# Mutations at the interface of an antibody Fv and an eL8-family protein

The target was a ribosomal protein eL8/eL30/eS12/Gadd45 domain-containing protein from Obtectomera.

Target sequence: MGKIKQEPVEQEEQGDVSIKNEPQSYDEKVDHCSVIAKPMAPKKLSKKIYKLIKKSTSHKNYIRNGLKIVQKQLRLGEKGLVFFAGDISPIEIMCHLPAVCEEKDIPYCYTPSRKDIGAAMGTMRGCVMVLVKEHEDYKDLFDEVRGEIKLLGHPI

Starting Fv: VH: EVQLVQSGAEVKKPGASVKVSCKASGYSFIYYPIHWVRQAPGQGLEWIGGILALRNLLFYRRKFQGRVTMTADTSTSTVYMELSSLRSEDTAVYYCARQGGLYFTFDYWGQGTLVTVSS VL: DVQVTQSPSSLSASVGDRVTITCRSSESLKFFEGENVLSWYLHKPGKAPQLLIYWDDERASGVPDRFSGSGSGTDFTLTISSLQPEDFATYYCQQAYIAPPTFGQGTKVEIK

Predicted structure:
């Protein structure tokens, strides 16, 4: 095994024109998530969420990233959609934040990977939590994602 | 205005159990974890575990696994910690504390409950 | 478990003195997004601990600005810029990042 071949490089090199180049499947990413990372966005919703996050980065005041920053904004009464990475460890450090979202009636869900959230933000590092605020430039996608999150229901 | 009020002092014999209560007021009780921390005479502070009532999430320090049980009664906004098979080294002041923010940060504490284990 | 060790174990000081207490963690407390996840508490006999500083350098609500925290990954400092009569107490650092959360052994600040 070469120094560069930690992932299936041959899959990445073949037909990249038409095939997404992901080293892990959605199901493999979910397997690395905490059992309390619920509700988890299904694969298709996760992709919409990443698209929404990417669009929101054009509007600095309409996306917040990071546990500290998002907690502060929620306490100040900010609204929007909250997305958590399901692969946070130890998850105990933030387990109250989903509860705060429920208390304040803020739609939220998990996606499987902090690296995928980071990629949507345009960063090489992962992101564990983001708050996306509504903006006219992506309102239709925002409303669609909000509606789908509400259909996921709450964990027990 | 956040308050955590604990039950009174207890004297127990070795091998018995003790159940300490912590009643929360001034905030939405089920949305914030409550933790238990103790201080034995002449010793520092030692975390025991915590509970988030909304999700029934329980976090026990491995040292206490099997001897500690934490429960919540949402109708009375009260958390309980029960410690069984008591030994003399369990003599301590037991505090409940709220995790009011990110990480294991304890922003409000109960007044403490002295538990004395003696023969 | 992550060990946190305070220095000194005790000190004597006068009102108005600048006091510095250090805390060293056996593992980095820097969260991957940059926060240093260490808290400081004040504890007086017969009273509950009181949160002073969280996330290394953030003052808790109602804490006077003479208290300040600083540090990096494994090495942290609590500074009291001008000691007041009410500041004579035992101070604890606590790593608040890695389960189980653990406390330093304490630093007793006594009147000289």
């Amino acid at each position: 095994m070469g120094k560069i071949k930690q992932e299936p490089v041959e899959q990445e090199e073949q037909g990249d024109v038409s095939i997404k180049n992901e080293p892990q499947s959605y199901d493999e990413k979910v397997d690395h998530c905490s059992v309390i990372a619920k509700p988890m966005a299904p694969k298709k919703l996760s992709k919409k969420i990443y698209k929404l996050i990417k669009k929101s980065t054009s509007h600095k005041n309409y996306i917040r990233n990071g546990l500290k920053i998002v907690q502060k904004q929620l306490r100040l009464g900010e609204k929007g959609l909250v997305f958590f990475a399901g692969d946070i460890s130890p998850i105990e450090i933030m387990c109250h934040l989903p509860a705060v979202c429920e208390e304040k009636d803020i739609p939220y869900c998990y996606t499987p990977s902090r690296k995928d959230i980071g990629a949507a933000m345009g960063t090489m590092r992962g992101c564990v939590m983001v708050l996306v605020k509504e903006h006219e430039d992506y309102k239709d996608l925002f409303d669609e994602v909000r509606g789908e999150i509400k259909l996921l229901g709450h964990p027990i | 205005e956040v308050q955590l009020v604990q039950s009174g002092a207890e004297v127990k014999k070795p091998g018995a159990s003790v159940k300490v209560s912590c009643k929360a007021s001034g905030y939405s009780f089920i949305y914030y974890p409550i933790h238990w921390v103790r201080q034995a005479p002449g010793q520092g502070l030692e975390w025991i575990g915590g509970i988030l009532a909304l999700r029934n999430l329980l976090f026990y320090r491995r040292k206490f696994q099997g001897r500690v049980t934490m429960t919540a009664d949402t109708s009375t906004s009260t958390v309980y910690m029960e410690l069984s098979s008591l030994r003399s080294e369990d003599t301590a002041v037991y505090y409940c504390a709220r995790q009011g923010g990110l990480y294991f940060t304890f922003d409000y504490w109960g007044q403490g409950t002295l538990v004395t284990v003696s023969s | 478990d992550v060990q946190v060790t305070q220095s000194p174990s005790s000190l004597s000081a006068s009102v108005g003195d600048r006091v510095t207490i250090t805390c060293r963690s056996s593992e980095s407390l820097k969260f991957f997004e940059g926060e240093n996840v260490l808290s400081w508490y004040l504890h007086k006999p017969g009273k509950a601990p009181q949160l002073l500083i969280y996330w290394d350098d953030e003052r808790a609500s109602g804490v006077p600005d003479r208290f300040s925290g600083s540090g990096s990954g494994t090495d942290f400092t609590l500074t009291i810029s001008s000691l007041q009569p009410e500041d004579f107490a035992t101070y604890y650092c606590q790593q608040a990042y890695i389960a189980p959360p653990t406390f330093g052994q304490g630093t007793k600040v006594e009147i000289k």

The site combined hydrophobic target residues, including Leu67, Ile93 and Ala99, with the charged Lys68, Glu102 and Glu103, all on helices. The VH loop CDR-H3 lay against Leu67, Ile93 and His96, CDR-H1 and CDR-H2 reached the glutamates, and VL covered the Lys68 side.

Binder residues are marked VH or VL and numbered sequentially along each chain; unmarked residues are the target's. Each variant was made from, and compared with, the best design so far, called the parent. All structures and outcomes were computed, so experiments might disagree.

## VH Y32F/G101K

Relative to the parent, VH Y32F/G101K weakened the predicted association. VH Tyr32 had rested against Val100, and the backbone of VH Gly101 had hydrogen-bonded to His96. The variant could not be placed reliably, so contacts offered no explanation, and neither mutation could be blamed alone.

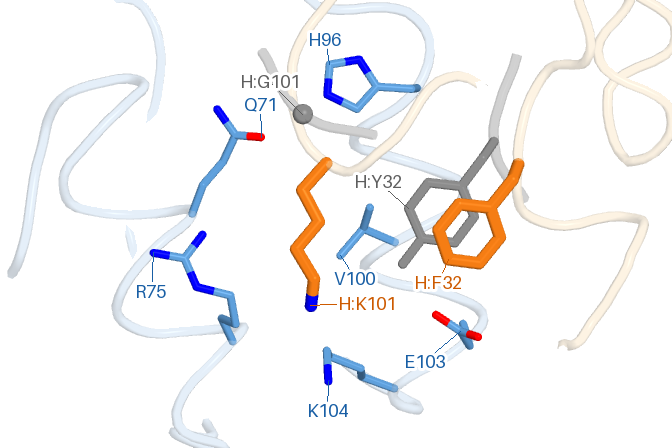
VH Y32F/G101K near target His96 and Val100, with old side chains gray, new ones orange and target residues blue. Here and below, any dashes link polar atoms that lie close in one sampled model; the text goes by what most predictions agree on, which may be fewer bonds.

## VH L102G

The modelled affinity with VH L102G trailed the parent's. In CDR-H3, VH Leu102 had nestled among Leu67, Lys68, Gln71, Met94, His96 and Leu97. No dependable pose emerged, but glycine plausibly left this pocket empty and loosened the loop.

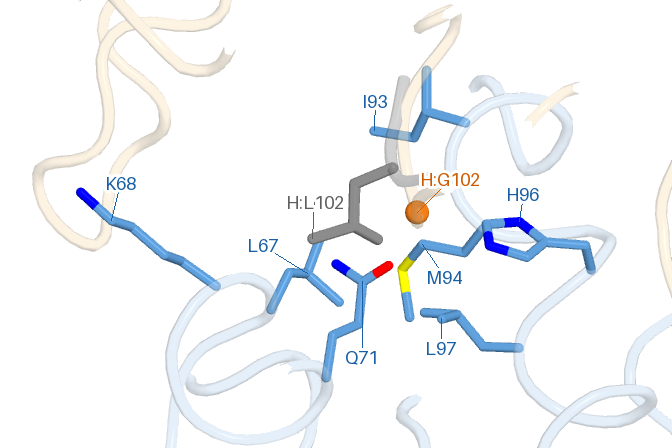
VH L102G among target Leu67, Gln71, Met94 and Leu97.

## VL Y97L

With VL Y97L, predicted association was favored over the parent's, and the mutation was carried forward. In CDR-L3, VL Tyr97 had leaned on Ile93, whereas leucine only grazed Pro90 and Ile93. VH Pro33 also lost its contact with His96. A smaller aliphatic group may have suited this nonpolar spot, but the contacts did not explain the gain.

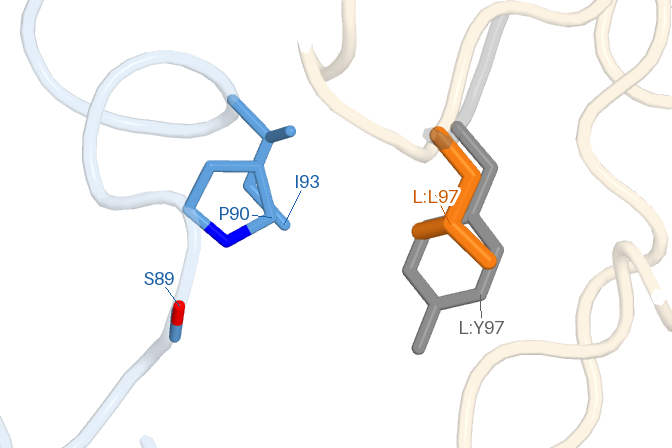
VL Y97L beside target Pro90 and Ile93.

## VH S28R/G100L

VH S28R/G100L had essentially no computed effect on binding, so the parent stayed. In CDR-H1, VH Arg28 replaced serine's hydrogen bond to Glu103 with a salt bridge, while VH Leu100 kept the backbone bond to Arg75. CDR-H3 lost contacts with Met94 and His96, so gains and losses may have cancelled.

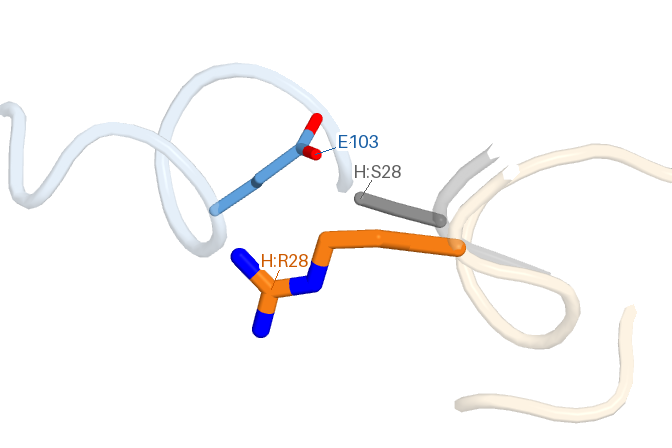
VH S28R beside target Glu103.

## VH Q99R

With VH Q99R, the Fv was predicted to bind less readily. In CDR-H3, VH Gln99 had hydrogen-bonded to the Glu92 backbone. Arginine kept that bond and added others to His96 and the Ile93 backbone, while VH Leu52 left Cys95. Accommodating a long, charged side chain perhaps cost more than the new bonds repaid.

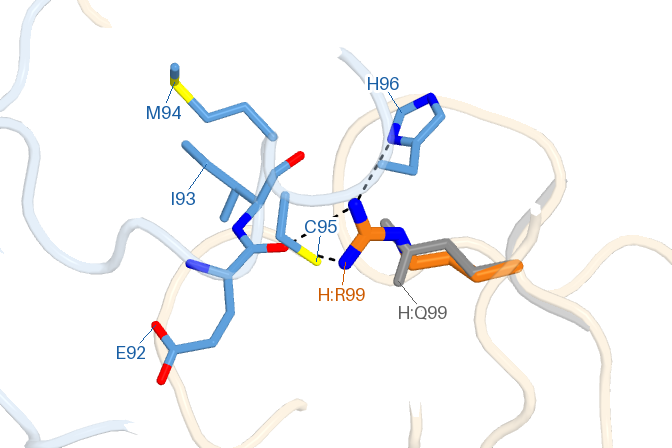
VH Q99R near target Glu92, Ile93 and His96, with the parent overlaid on the new pose.

## VL W55E

VL W55E left the modelled binder about as potent as the parent and was not kept. In CDR-L2, VL Trp55 had lain against Lys68; glutamate preserved the contact and added a salt bridge. Elsewhere, VH Ser28 lost its bond to Glu103. Pairing charges means shedding water, which may have limited any benefit.

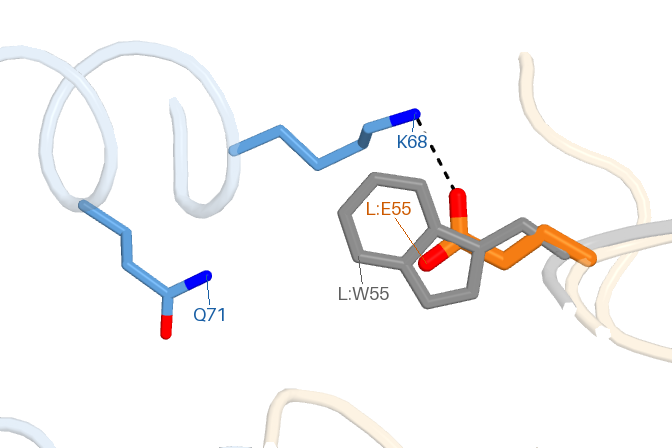
VL W55E beside target Lys68 and Gln71.

## VH L102T

VH L102T weakened the computed association relative to the parent. Threonine hydrogen-bonded to Gln71 and touched Leu67, but gave up leucine's contacts with Lys68, Met94, His96 and Leu97. A short polar side chain apparently could not replace that packing, even with contacts gained elsewhere.

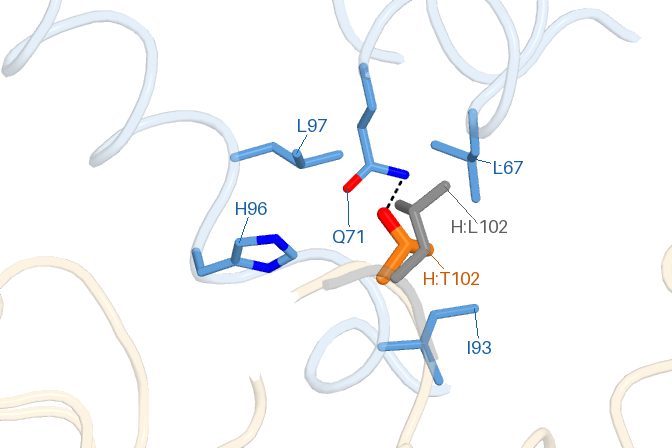
VH L102T near target Leu67 and Gln71, with the parent overlaid on the new pose.

## VH Y32A/VL W55Q

The predicted affinity of VH Y32A/VL W55Q roughly equalled that of the parent, which was retained. VH Tyr32 had only brushed Val100 and Glu103, and alanine made no lasting contact. VL Gln55 kept a faint touch on Lys68. Neither aromatic ring seemed essential in this parent.

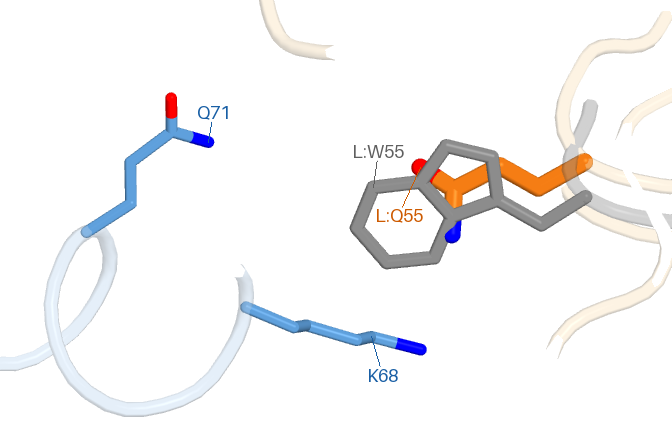
VL W55Q beside target Lys68 and Gln71.

## VL F32L

For VL F32L, modelled association was on par with the parent's, and phenylalanine stayed. This CDR-L1 position exchanged packing against Arg114 and Val128 for a backbone hydrogen bond to Arg125, suggesting that the target's loops did not require a ring here.

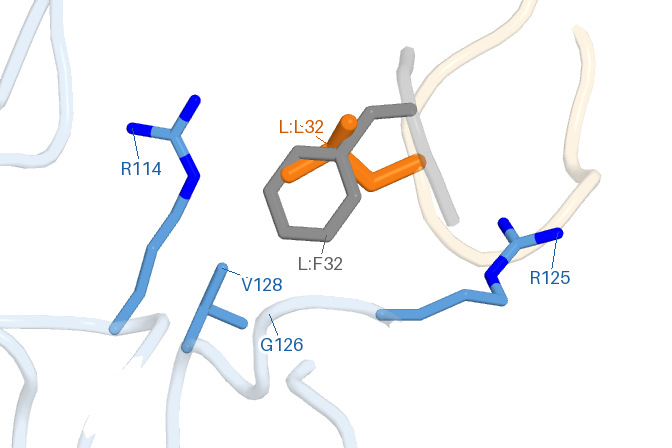
VL F32L near target Arg114, Arg125 and Val128.

## VH R55Y/L102F

The predicted effect of VH R55Y/L102F was unfavorable. In CDR-H2, VH Arg55 had formed a salt bridge with Glu102 and touched Pro155 and Ile156; tyrosine met only Pro98. VH Phe102 reached Val100 and Met129, but the pose shifted and CDR-H3 lost hydrogen bonds to the Glu92 and Ile93 backbones. Either mutation could have been responsible.

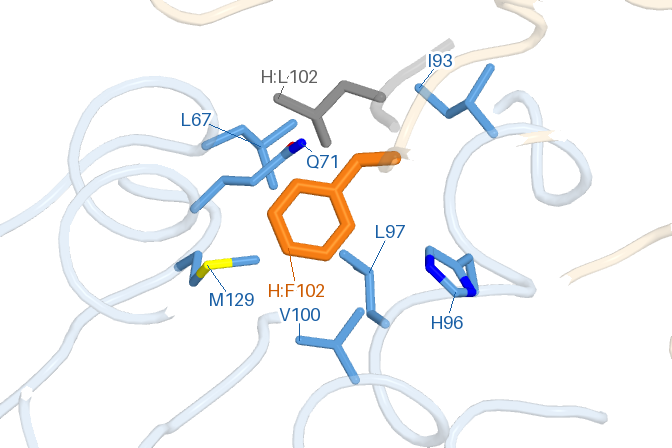
VH L102F among target Leu67, Leu97, Val100 and Met129.

## VH Y31W/Q99Y

Carrying VH Y31W/Q99Y, the Fv was expected to bind far less readily. VH Tyr31 had covered Ala99 and Glu103, and VH Gln99 had bonded to the Glu92 backbone. Both replacements added bulk, so crowding was plausible, but the model gave no trustworthy arrangement to confirm it.

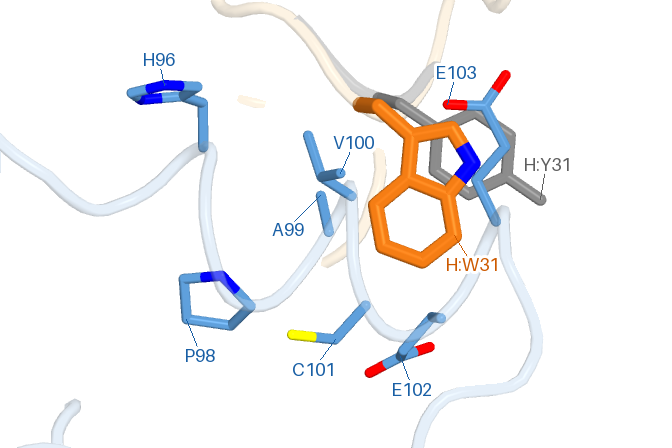
VH Y31W near target Ala99 and Glu103, with the variant overlaid on the parent's pose.

## VH Y103I

VH Y103I rendered the binder more potent in the predictions, giving a new parent. In CDR-H3, VH Tyr103 had held Ile93 through packing and a backbone hydrogen bond. Isoleucine instead contacted Leu67, Ile93 and His96, and its compact, branched shape probably fitted this largely hydrophobic patch better.

The pose also shifted. VH Tyr32 gained a hydrogen bond to Glu103, and VH Leu52 moved from Cys95 to Ala99, while VH Gln99 lost Glu92 and VH Leu102 lost Leu67.

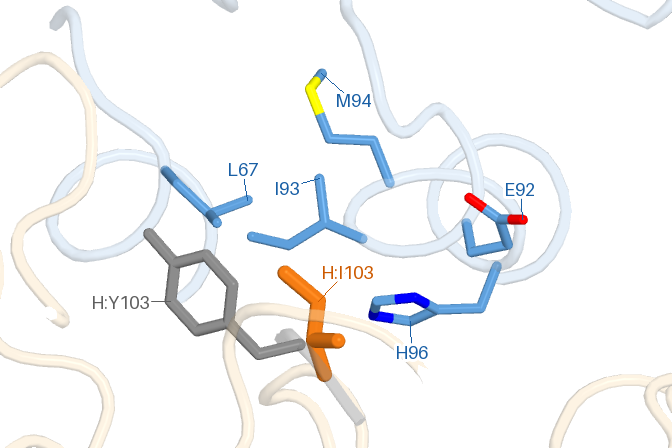
VH Y103I among target Leu67, Ile93 and His96.

## VH L54V/R55F

Relative to this parent, VH L54V/R55F strengthened the predicted association, and both CDR-H2 mutations were carried forward. VH Arg55 had by now lost its salt bridge, instead touching Pro98 and bonding to the Ile36 and Lys38 backbones. Phenylalanine spread across Pro98, Ala99, Glu102, Pro155 and Ile156, while VH Val54 met Ile156 in place of leucine's contact with Ala99. Better coverage of this mostly nonpolar surface likely helped, though neither mutation was tested alone.

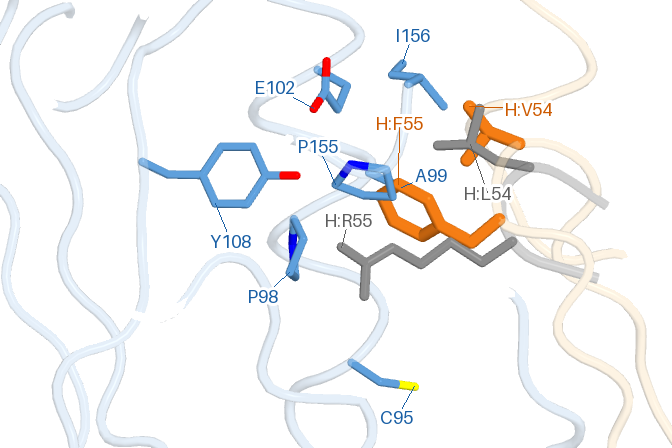
VH L54V/R55F near target Pro98, Ala99, Glu102, Pro155 and Ile156.

## VH G101H/VL W55N

The computed affinity of VH G101H/VL W55N fell below the parent's. VH Gly101 had made a backbone hydrogen bond to Gln71, whereas histidine leaned on Val100. VL Asn55 lost tryptophan's contacts with Leu67 and Lys68. The pose moved and further VL contacts disappeared, but the two mutations' contributions could not be separated.

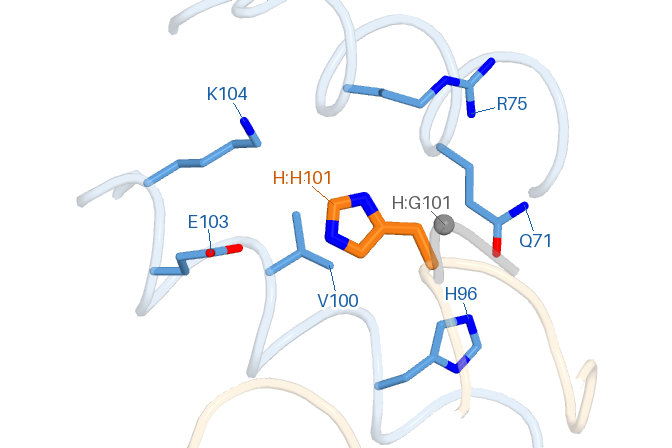
VH G101H near target Gln71 and Val100.

## VL E33M

With VL E33M, predicted association was about level with the parent's, so it was not adopted. In CDR-L1, VL Glu33 had skimmed Gly66, Leu67 and the Gly126 to Val128 loop; methionine settled against Asn65. This loosely engaged position seemed not to need its charge.

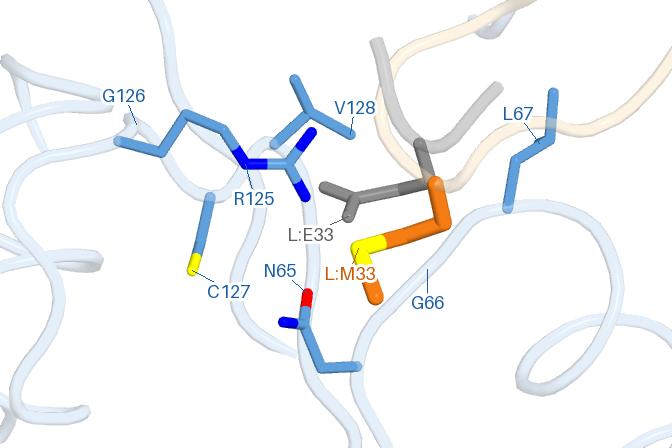
VL E33M near target Asn65, Leu67 and Val128.

## What the predictions favored

The best design combined VH L54V/R55F/Y103I with VL Y97L. Its predicted binding was far better than the starting Fv's, and its interface was modelled with moderate confidence.

Final Fv: VH: EVQLVQSGAEVKKPGASVKVSCKASGYSFIYYPIHWVRQAPGQGLEWIGGILAVFNLLFYRRKFQGRVTMTADTSTSTVYMELSSLRSEDTAVYYCARQGGLIFTFDYWGQGTLVTVSS VL: DVQVTQSPSSLSASVGDRVTITCRSSESLKFFEGENVLSWYLHKPGKAPQLLIYWDDERASGVPDRFSGSGSGTDFTLTISSLQPEDFATYYCQQALIAPPTFGQGTKVEIK

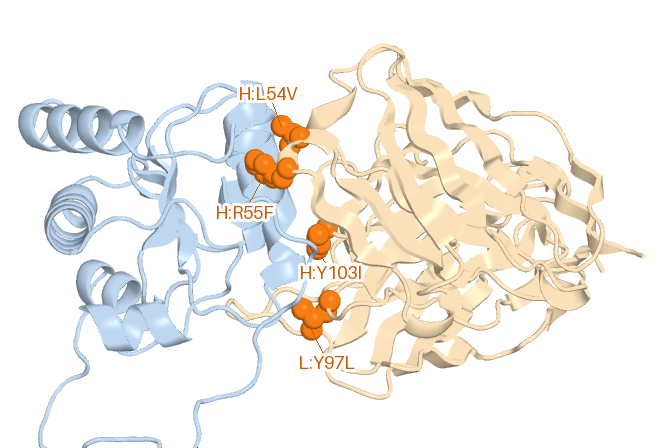
The final complex, with the target pale blue, the binder pale orange and the mutated side chains as orange spheres.

The predictions favored well-fitted hydrophobic side chains on two target patches. Around Ile93, they preferred aliphatic VH Ile103 and VL Leu97 to tyrosines. Around Pro98, Ala99, Pro155 and Ile156, they preferred VH Val54 paired with aromatic VH Phe55. Polar contacts flanked these patches: VH Ser28 and VH Tyr32 bonded to Glu103, the CDR-H3 backbone to Gln71 and Arg75, and VL Glu58 to Lys68.

They also favored keeping VH Gln99, VH Gly101 and VH Leu102. Every variant altering one of these fared worse, although VH Gly101 was never changed alone, and the other two showed no steady target contact in the final model. The clearest things to avoid were a tiny or short polar residue at VH 102, arginine at VH 99, and added bulk at VH 31 and VH 99 together. VL 32 and VL 33 tolerated the changes tried, and variants with new salt bridges to Glu103 or Lys68 brought no predicted gain.